# Mutating a minibinder against Ala-tRNA(Pro) deacylase

The target is Ala-tRNA(Pro) deacylase from Priestia.

Target sequence: MFFISDIYSIAPRKCFTPLQQSTYLALQQLNIPFQRVDTDEAITMDDCMLINKKLNMKMVKTLFLCNRQKSSFYLFITKGDKPFRSKDFSSALNIARVSFAPEELMEEMLGTKIGAATVFSALLDKNNDVQIVFDKDVTSEEWYGCSDGTTTGYMKVQTEQIINDFLPYTNHEVSIIEV

Starting binder: SLTDEEIEKIITNGLGGFEGLFGKNIIKAAKKGKIEEYAKDLIFILKSLDDEEIKAFLRFLLKELDKEKQKELKEIVKNDKELSKLFEEAKKEQ

Here is the predicted structure of the unmutated complex.
Amino acid sequence: MFFISDIYSIAPRKCFTPLQQSTYLALQQLNIPFQRVDTDEAITMDDCMLINKKLNMKMVKTLFLCNRQKSSFYLFITKGDKPFRSKDFSSALNIARVSFAPEELMEEMLGTKIGAATVFSALLDKNNDVQIVFDKDVTSEEWYGCSDGTTTGYMKVQTEQIINDFLPYTNHEVSIIEV
Amino acid sequence: SLTDEEIEKIITNGLGGFEGLFGKNIIKAAKKGKIEEYAKDLIFILKSLDDEEIKAFLRFLLKELDKEKQKELKEIVKNDKELSKLFEEAKKEQ
Repeated sequence: MFFISDIYSIAPRKCFTPLQQSTYLALQQLNIPFQRVDTDEAITMDDCMLINKKLNMKMVKTLFLCNRQKSSFYLFITKGDKPFRSKDFSSALNIARVSFAPEELMEEMLGTKIGAATVFSALLDKNNDVQIVFDKDVTSEEWYGCSDGTTTGYMKVQTEQIINDFLPYTNHEVSIIEV
Repeated sequence: SLTDEEIEKIITNGLGGFEGLFGKNIIKAAKKGKIEEYAKDLIFILKSLDDEEIKAFLRFLLKELDKEKQKELKEIVKNDKELSKLFEEAKKEQ
């Protein structure tokens, strides 16, 4: 049986990664409210649907992308149930075709691992090496559902506060595309 | 065109978010000759890839699966016109 905790509006008592800790500290510093759950690791789409149901949200898809030379990096946030087409993404930004960035760079640059990609990694990108890109369809949603930087913690936050409060706090500009 | 090793790396290590976890599951299952119980997850992954990646992943799966399981793979994608087309192209390239 897939475990999901009760809903909490406060940070976890213990954070197990630097990114997870930085995430909750930043949300508290900015007075950004959230609802969160602790879970077993989500292995199937049905597991993710149970998390979405618990928090009454639709989790976003967060993709770490780079060019062939691995010299330009993008964190693309799109709807969780929306197909990703690298050709459409690259055309919308008028750039050469991107591919998924290697796992080792996700750990090194974003402080997280496969399955835990999150917009909160912008806290670690001090040199603005990563461009933050939103699908317009995500910006239209009232609620933003995402990982807390782990594969066992998930939260819901107002989309407006991610875009207008959190990302400027990290000194990241937001590009919005239609795909 | 992508090699088997390159697409396996993309599916298991290069996807962010939940897709990477689903991809690891599907690869592990395919190597054990199991695909049907992961049909929803497979469709979700395939729709997250571009056409070249879809064909490469389908070629990888076809190599891992026996003839009976290849028929199951065909049934999984049959109701999606684009994926069915890419499946037939991947099968011809085997």

All structures and binding outcomes here come from computation, not experiment.

## 1. Lys47

Glutamate in place of the binder's Lys47 produces weaker predicted binding. Neither design has a reliable pose, so contacts cannot explain why. The starting binder remains the reference, the design to beat.

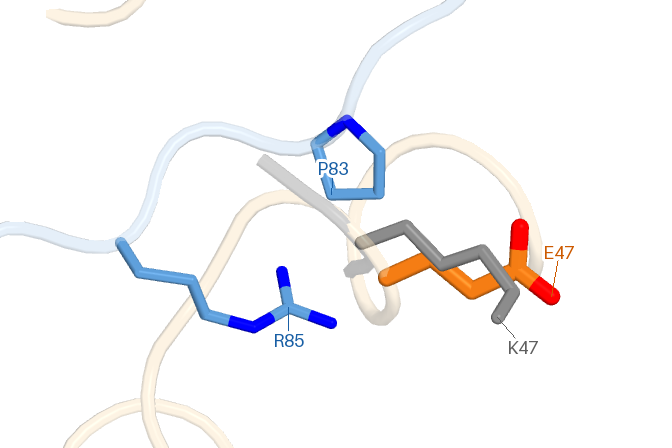
Glutamate (new, orange) in place of Lys47 (old, gray), with target Pro83 and Arg85 (blue). Each close-up shows one of several predicted models, with close polar atoms joined by dashes; the discussion ignores those that don't recur across predictions.

## 2. Asn13 and Phe44

Glycine in place of Asn13, with tyrosine in place of Phe44, is a predicted improvement and becomes the reference. A defined pose emerges: Tyr44, in helix 3, rests against target Met45 and Gly80 and hydrogen-bonds to the Gly80 backbone, presumably through its added hydroxyl. Loop residue Gly13 only grazes target Glu103, Met106 and Ile114. Neither mutation can be credited alone.

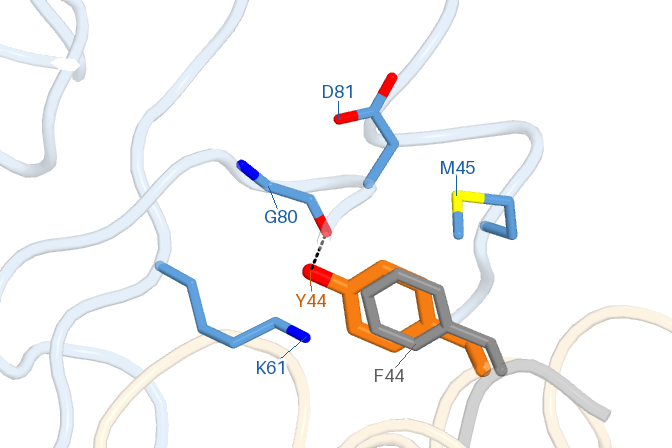
Tyrosine in place of Phe44, with target Met45 and Gly80.

## 3. Asp41

The variant with histidine in place of Asp41 loses predicted affinity. In helix 3, Asp41 meets target Thr44 and hydrogen-bonds to the Met45 backbone. Bulkier histidine may fit that arrangement poorly, and the pose becomes uncertain.

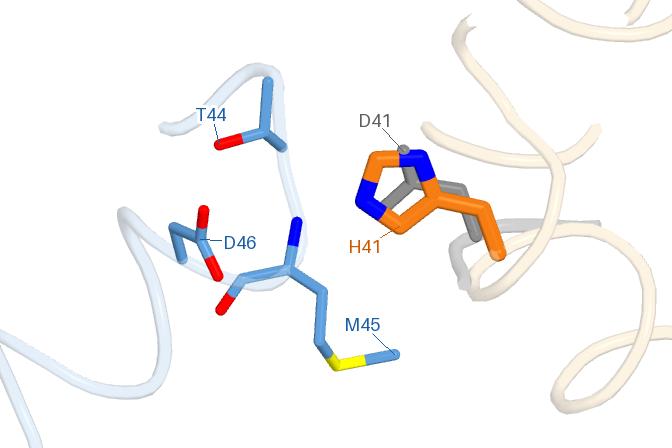
Histidine in place of Asp41, with target Thr44, Met45 and Asp46.

## 4. Phe22 and Lys24

In simulations, the variant with glutamine in place of both Phe22 and Lys24 binds far less favorably than the reference. In helix 2, Phe22 covers target Ile43, Thr44, Met45 and Cys48, while Lys24 merely brushes target Ile114. The variant has no settled pose, plausibly because it gives up nonpolar packing.

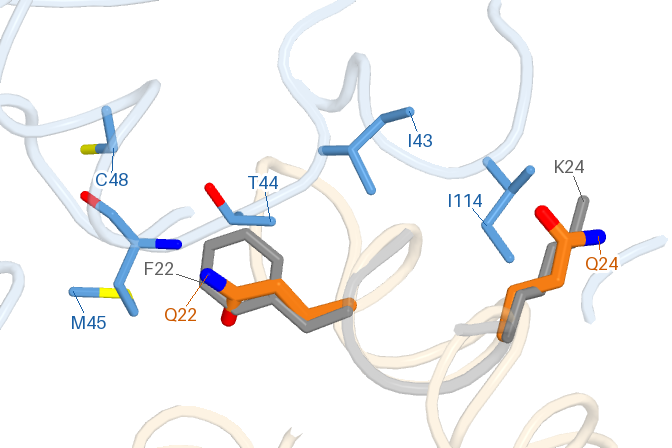
Glutamine in place of Phe22 and Lys24, with target Ile43, Met45 and Ile114.

## 5. Leu15

Glutamate in place of Leu15 produces much weaker predicted binding. This loop leucine lies against target Phe100. A charge beside that aromatic ring probably costs hydration, and no dependable pose remains.

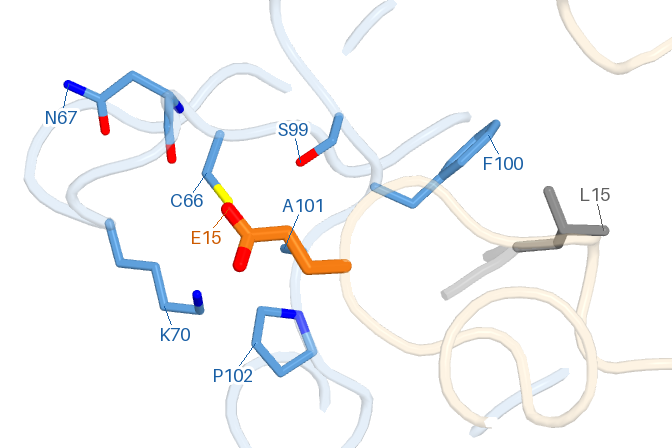
Glutamate in place of Leu15, overlaid on the reference pose, with target Phe100.

## 6. Glu19 and Asn25

Methionine in place of Glu19, with valine in place of Asn25, brings essentially no predicted change, so the reference stays. In helix 2, Met19 keeps the contact with target Lys61 and adds Leu63, while Val25 trades a hydrogen bond to the target's Ile43 backbone for packing. Binder Leu21, Tyr38 and Asp41 also gain packing, but Gly16 loses its backbone hydrogen bonds to target Gly115, Ala116 and Ala117. Gains and losses may cancel.

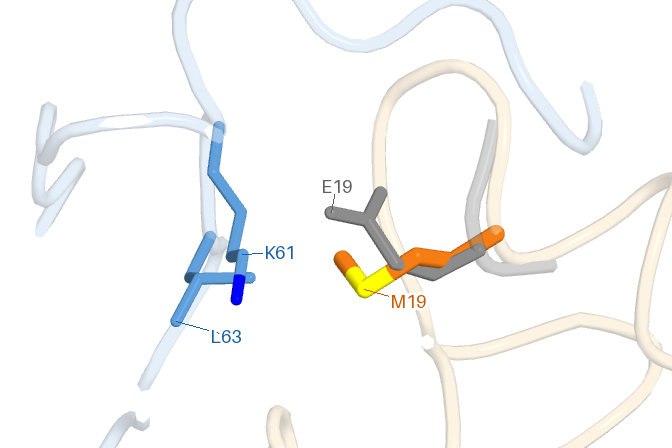
Methionine in place of Glu19, with target Lys61 and Leu63.

## 7. Leu15 and Gly20

The variant with phenylalanine in place of Leu15 and tryptophan in place of Gly20 loses much of its predicted affinity. In the reference, Leu15 meets target Phe100, and Gly20 in helix 2 skims target Ile114. Either larger side chain could crowd the interface, which is no longer well defined.

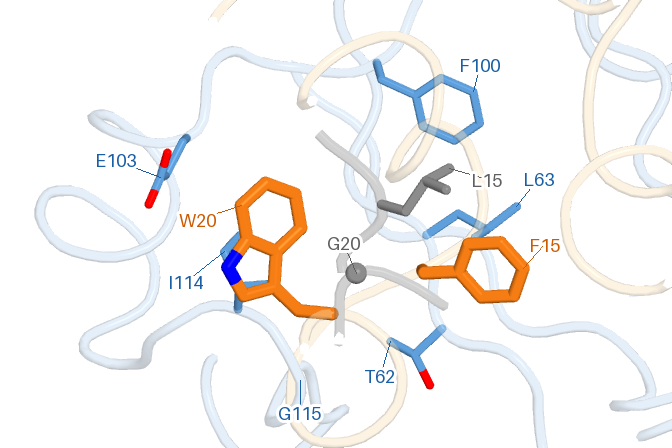
Phenylalanine in place of Leu15 and tryptophan in place of Gly20, overlaid on the reference pose, with target Phe100 and Ile114.

## 8. Gly17 and Phe22

In simulations, the variant with leucine in place of Gly17 and threonine in place of Phe22 binds far less favorably, with no clear pose. Loop residue Gly17 lightly touches target Thr62 and Gly115 to Ala117, where leucine may lack room. Threonine may also cover the target's Met45 patch less well than phenylalanine.

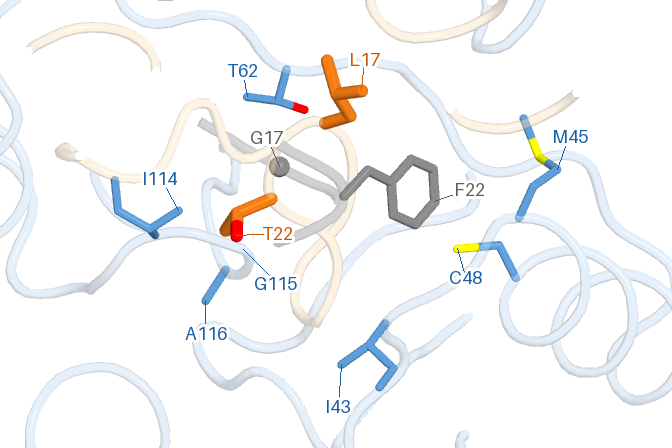
Leucine in place of Gly17 and threonine in place of Phe22, overlaid on the reference pose, with target Met45, Thr62 and Gly115.

## 9. Glu19

Proline in place of Glu19 leaves predicted binding about the same, and the reference stands. The contact with target Lys61 disappears, as do binder Gly16's backbone bonds. The contacts do not explain this tolerance.

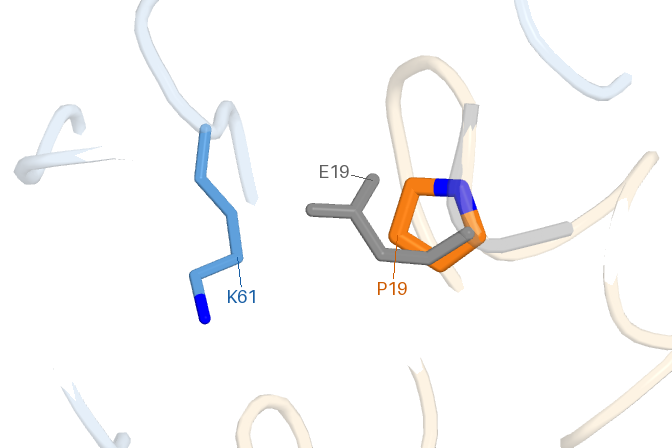
Proline in place of Glu19, with target Lys61.

## 10. Glu19 and Lys47

Arginine in place of Glu19, with glutamate in place of Lys47, is a large predicted regression, and the pose is uncertain. In helix 3, Lys47 leans on target Pro83 and pairs its backbone with Phe84. Glutamate there was already unfavorable alone, and arginine may add repulsion from target Lys61.

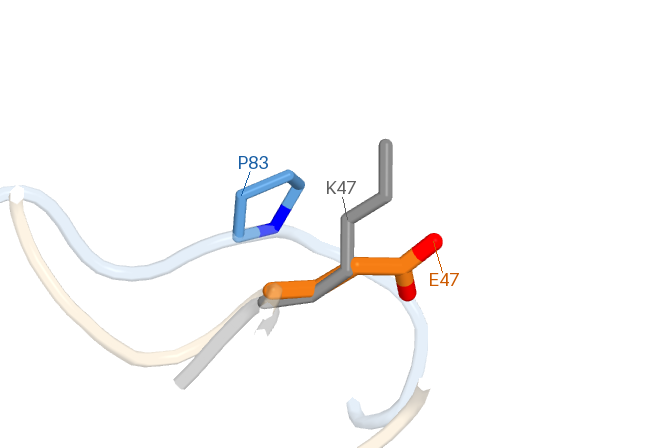
Glutamate in place of Lys47, with target Pro83.

## 11. Phe18

The variant with asparagine in place of Phe18 gains predicted affinity and becomes the reference. In helix 2, phenylalanine contacts target Ala42, Cys48, Met59 and Tyr154. Asparagine keeps Cys48 and hydrogen-bonds to Tyr154 and the Ala42 backbone. Satisfying these polar groups seems to outweigh the lost packing, including that of binder Leu21 against target Glu41.

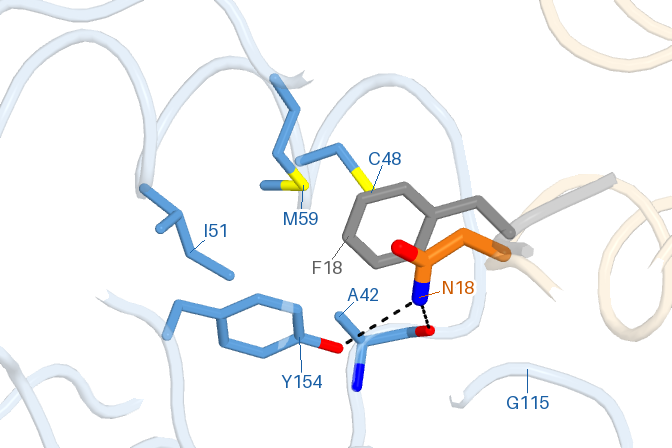
Asparagine in place of Phe18, with target Ala42, Cys48 and Tyr154.

## 12. Leu21 and Phe22

In simulations, the variant with proline in place of Leu21 and leucine in place of Phe22 binds far less favorably, without a reliable pose. Leu21 nestles among target Ile43, Ile114, Gly115 and Thr151. Proline probably sacrifices that fit and distorts helix 2, though losing Phe22's ring may contribute.

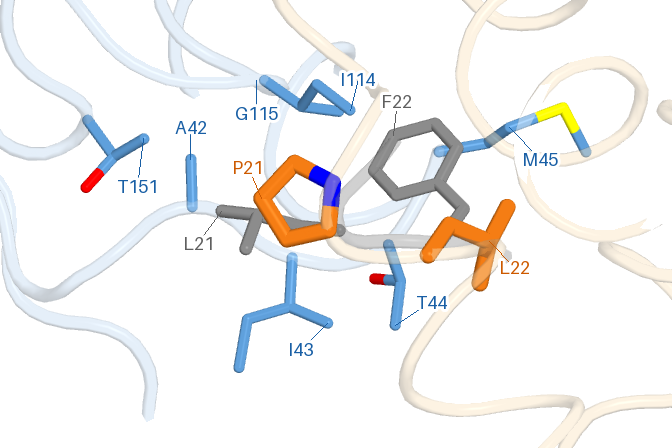
Proline in place of Leu21 and leucine in place of Phe22, with target Ile43, Met45 and Ile114.

## 13. Gly14 and Leu21

Lysine in place of Gly14, with proline in place of Leu21, produces much weaker predicted binding and an unresolved pose. Proline is again suspect, but loop residue Gly14 grazes target Phe64, Phe100 and Ala101, where lysine might not fit.

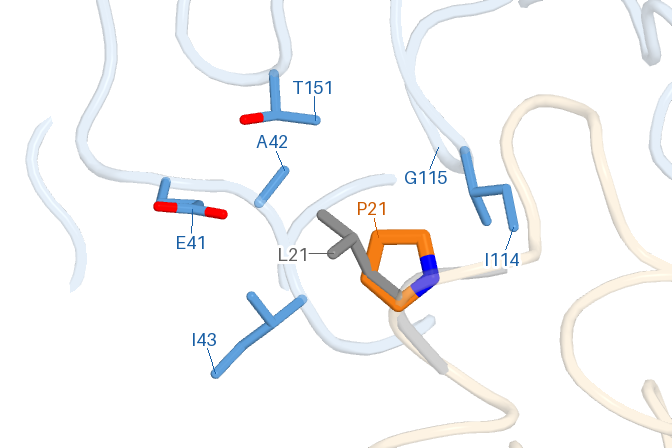
Proline in place of Leu21, with target Ile43, Ile114 and Thr151.

## 14. Glu19

Leucine in place of Glu19 is a predicted regression. Glutamate only brushes target Lys61 and Leu63 in this reference. Leucine sits against Lys61, but binder Gly16 loses its backbone bonds. Variants 6 and 9 lose those without penalty, so this is an incomplete explanation.

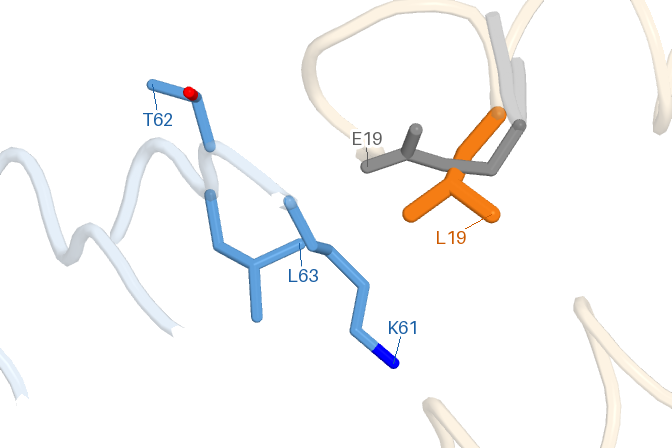
Leucine in place of Glu19, with target Lys61, Thr62 and Leu63.

## 15. Phe22

The variant with isoleucine in place of Phe22 gains predicted affinity and becomes the reference. Isoleucine retains target Ile43, Thr44 and Met45 but releases Cys48. In helix 1, binder Lys9 and Thr12 gain hydrogen bonds to target Glu103, and Thr12 reaches target Ile114. Binder Gly17 and Asn18 lose hydrogen bonds to target Gly115 and Ala42, respectively, and Tyr44 loses its packing against target Gly80. The smaller nonpolar side chain may let the binder settle differently.

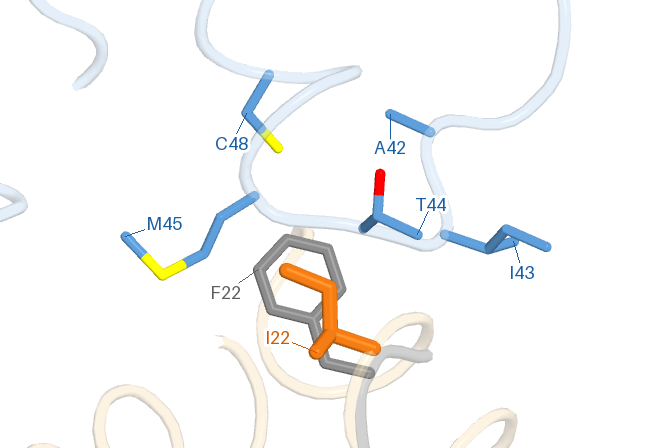
Isoleucine in place of Phe22, with target Ile43, Thr44 and Met45.

## What the predictions favor

The best design carries Gly13, Asn18, Ile22 and Tyr44, and is predicted to bind far better than the start.

Final binder: SLTDEEIEKIITGGLGGNEGLIGKNIIKAAKKGKIEEYAKDLIYILKSLDDEEIKAFLRFLLKELDKEKQKELKEIVKNDKELSKLFEEAKKEQ

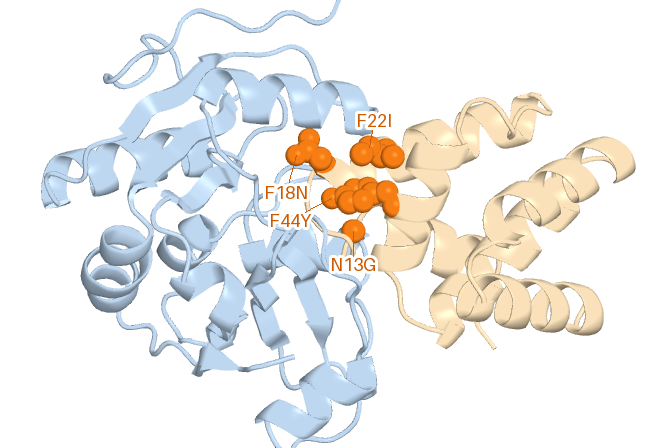
The final complex, with the target pale blue, the binder pale orange and mutated side chains as orange spheres.

The predictions favor nonpolar binder side chains at 15, 21 and 22, facing target Phe100, Ile114 and the Ile43 to Met45 stretch. They favor hydrogen-bonding groups nearby: Asn18 toward target Tyr154, and Asp41 toward the backbone of target Met45, a residue that binder Tyr44 also covers. Binder Gly14, Gly16 and Lys47 supply backbone bonds, while Lys9, Lys40, Asp50 and Glu82 form salt bridges with target Glu104, Asp46, Arg97 and Arg85, respectively.

They disfavor glutamate at binder positions 15 and 47, histidine at 41 and leucine at 19. On the evidence of paired mutations only, they also caution against proline at 21, polar residues at 22, and bulky replacements for the glycines at 14, 17 and 20.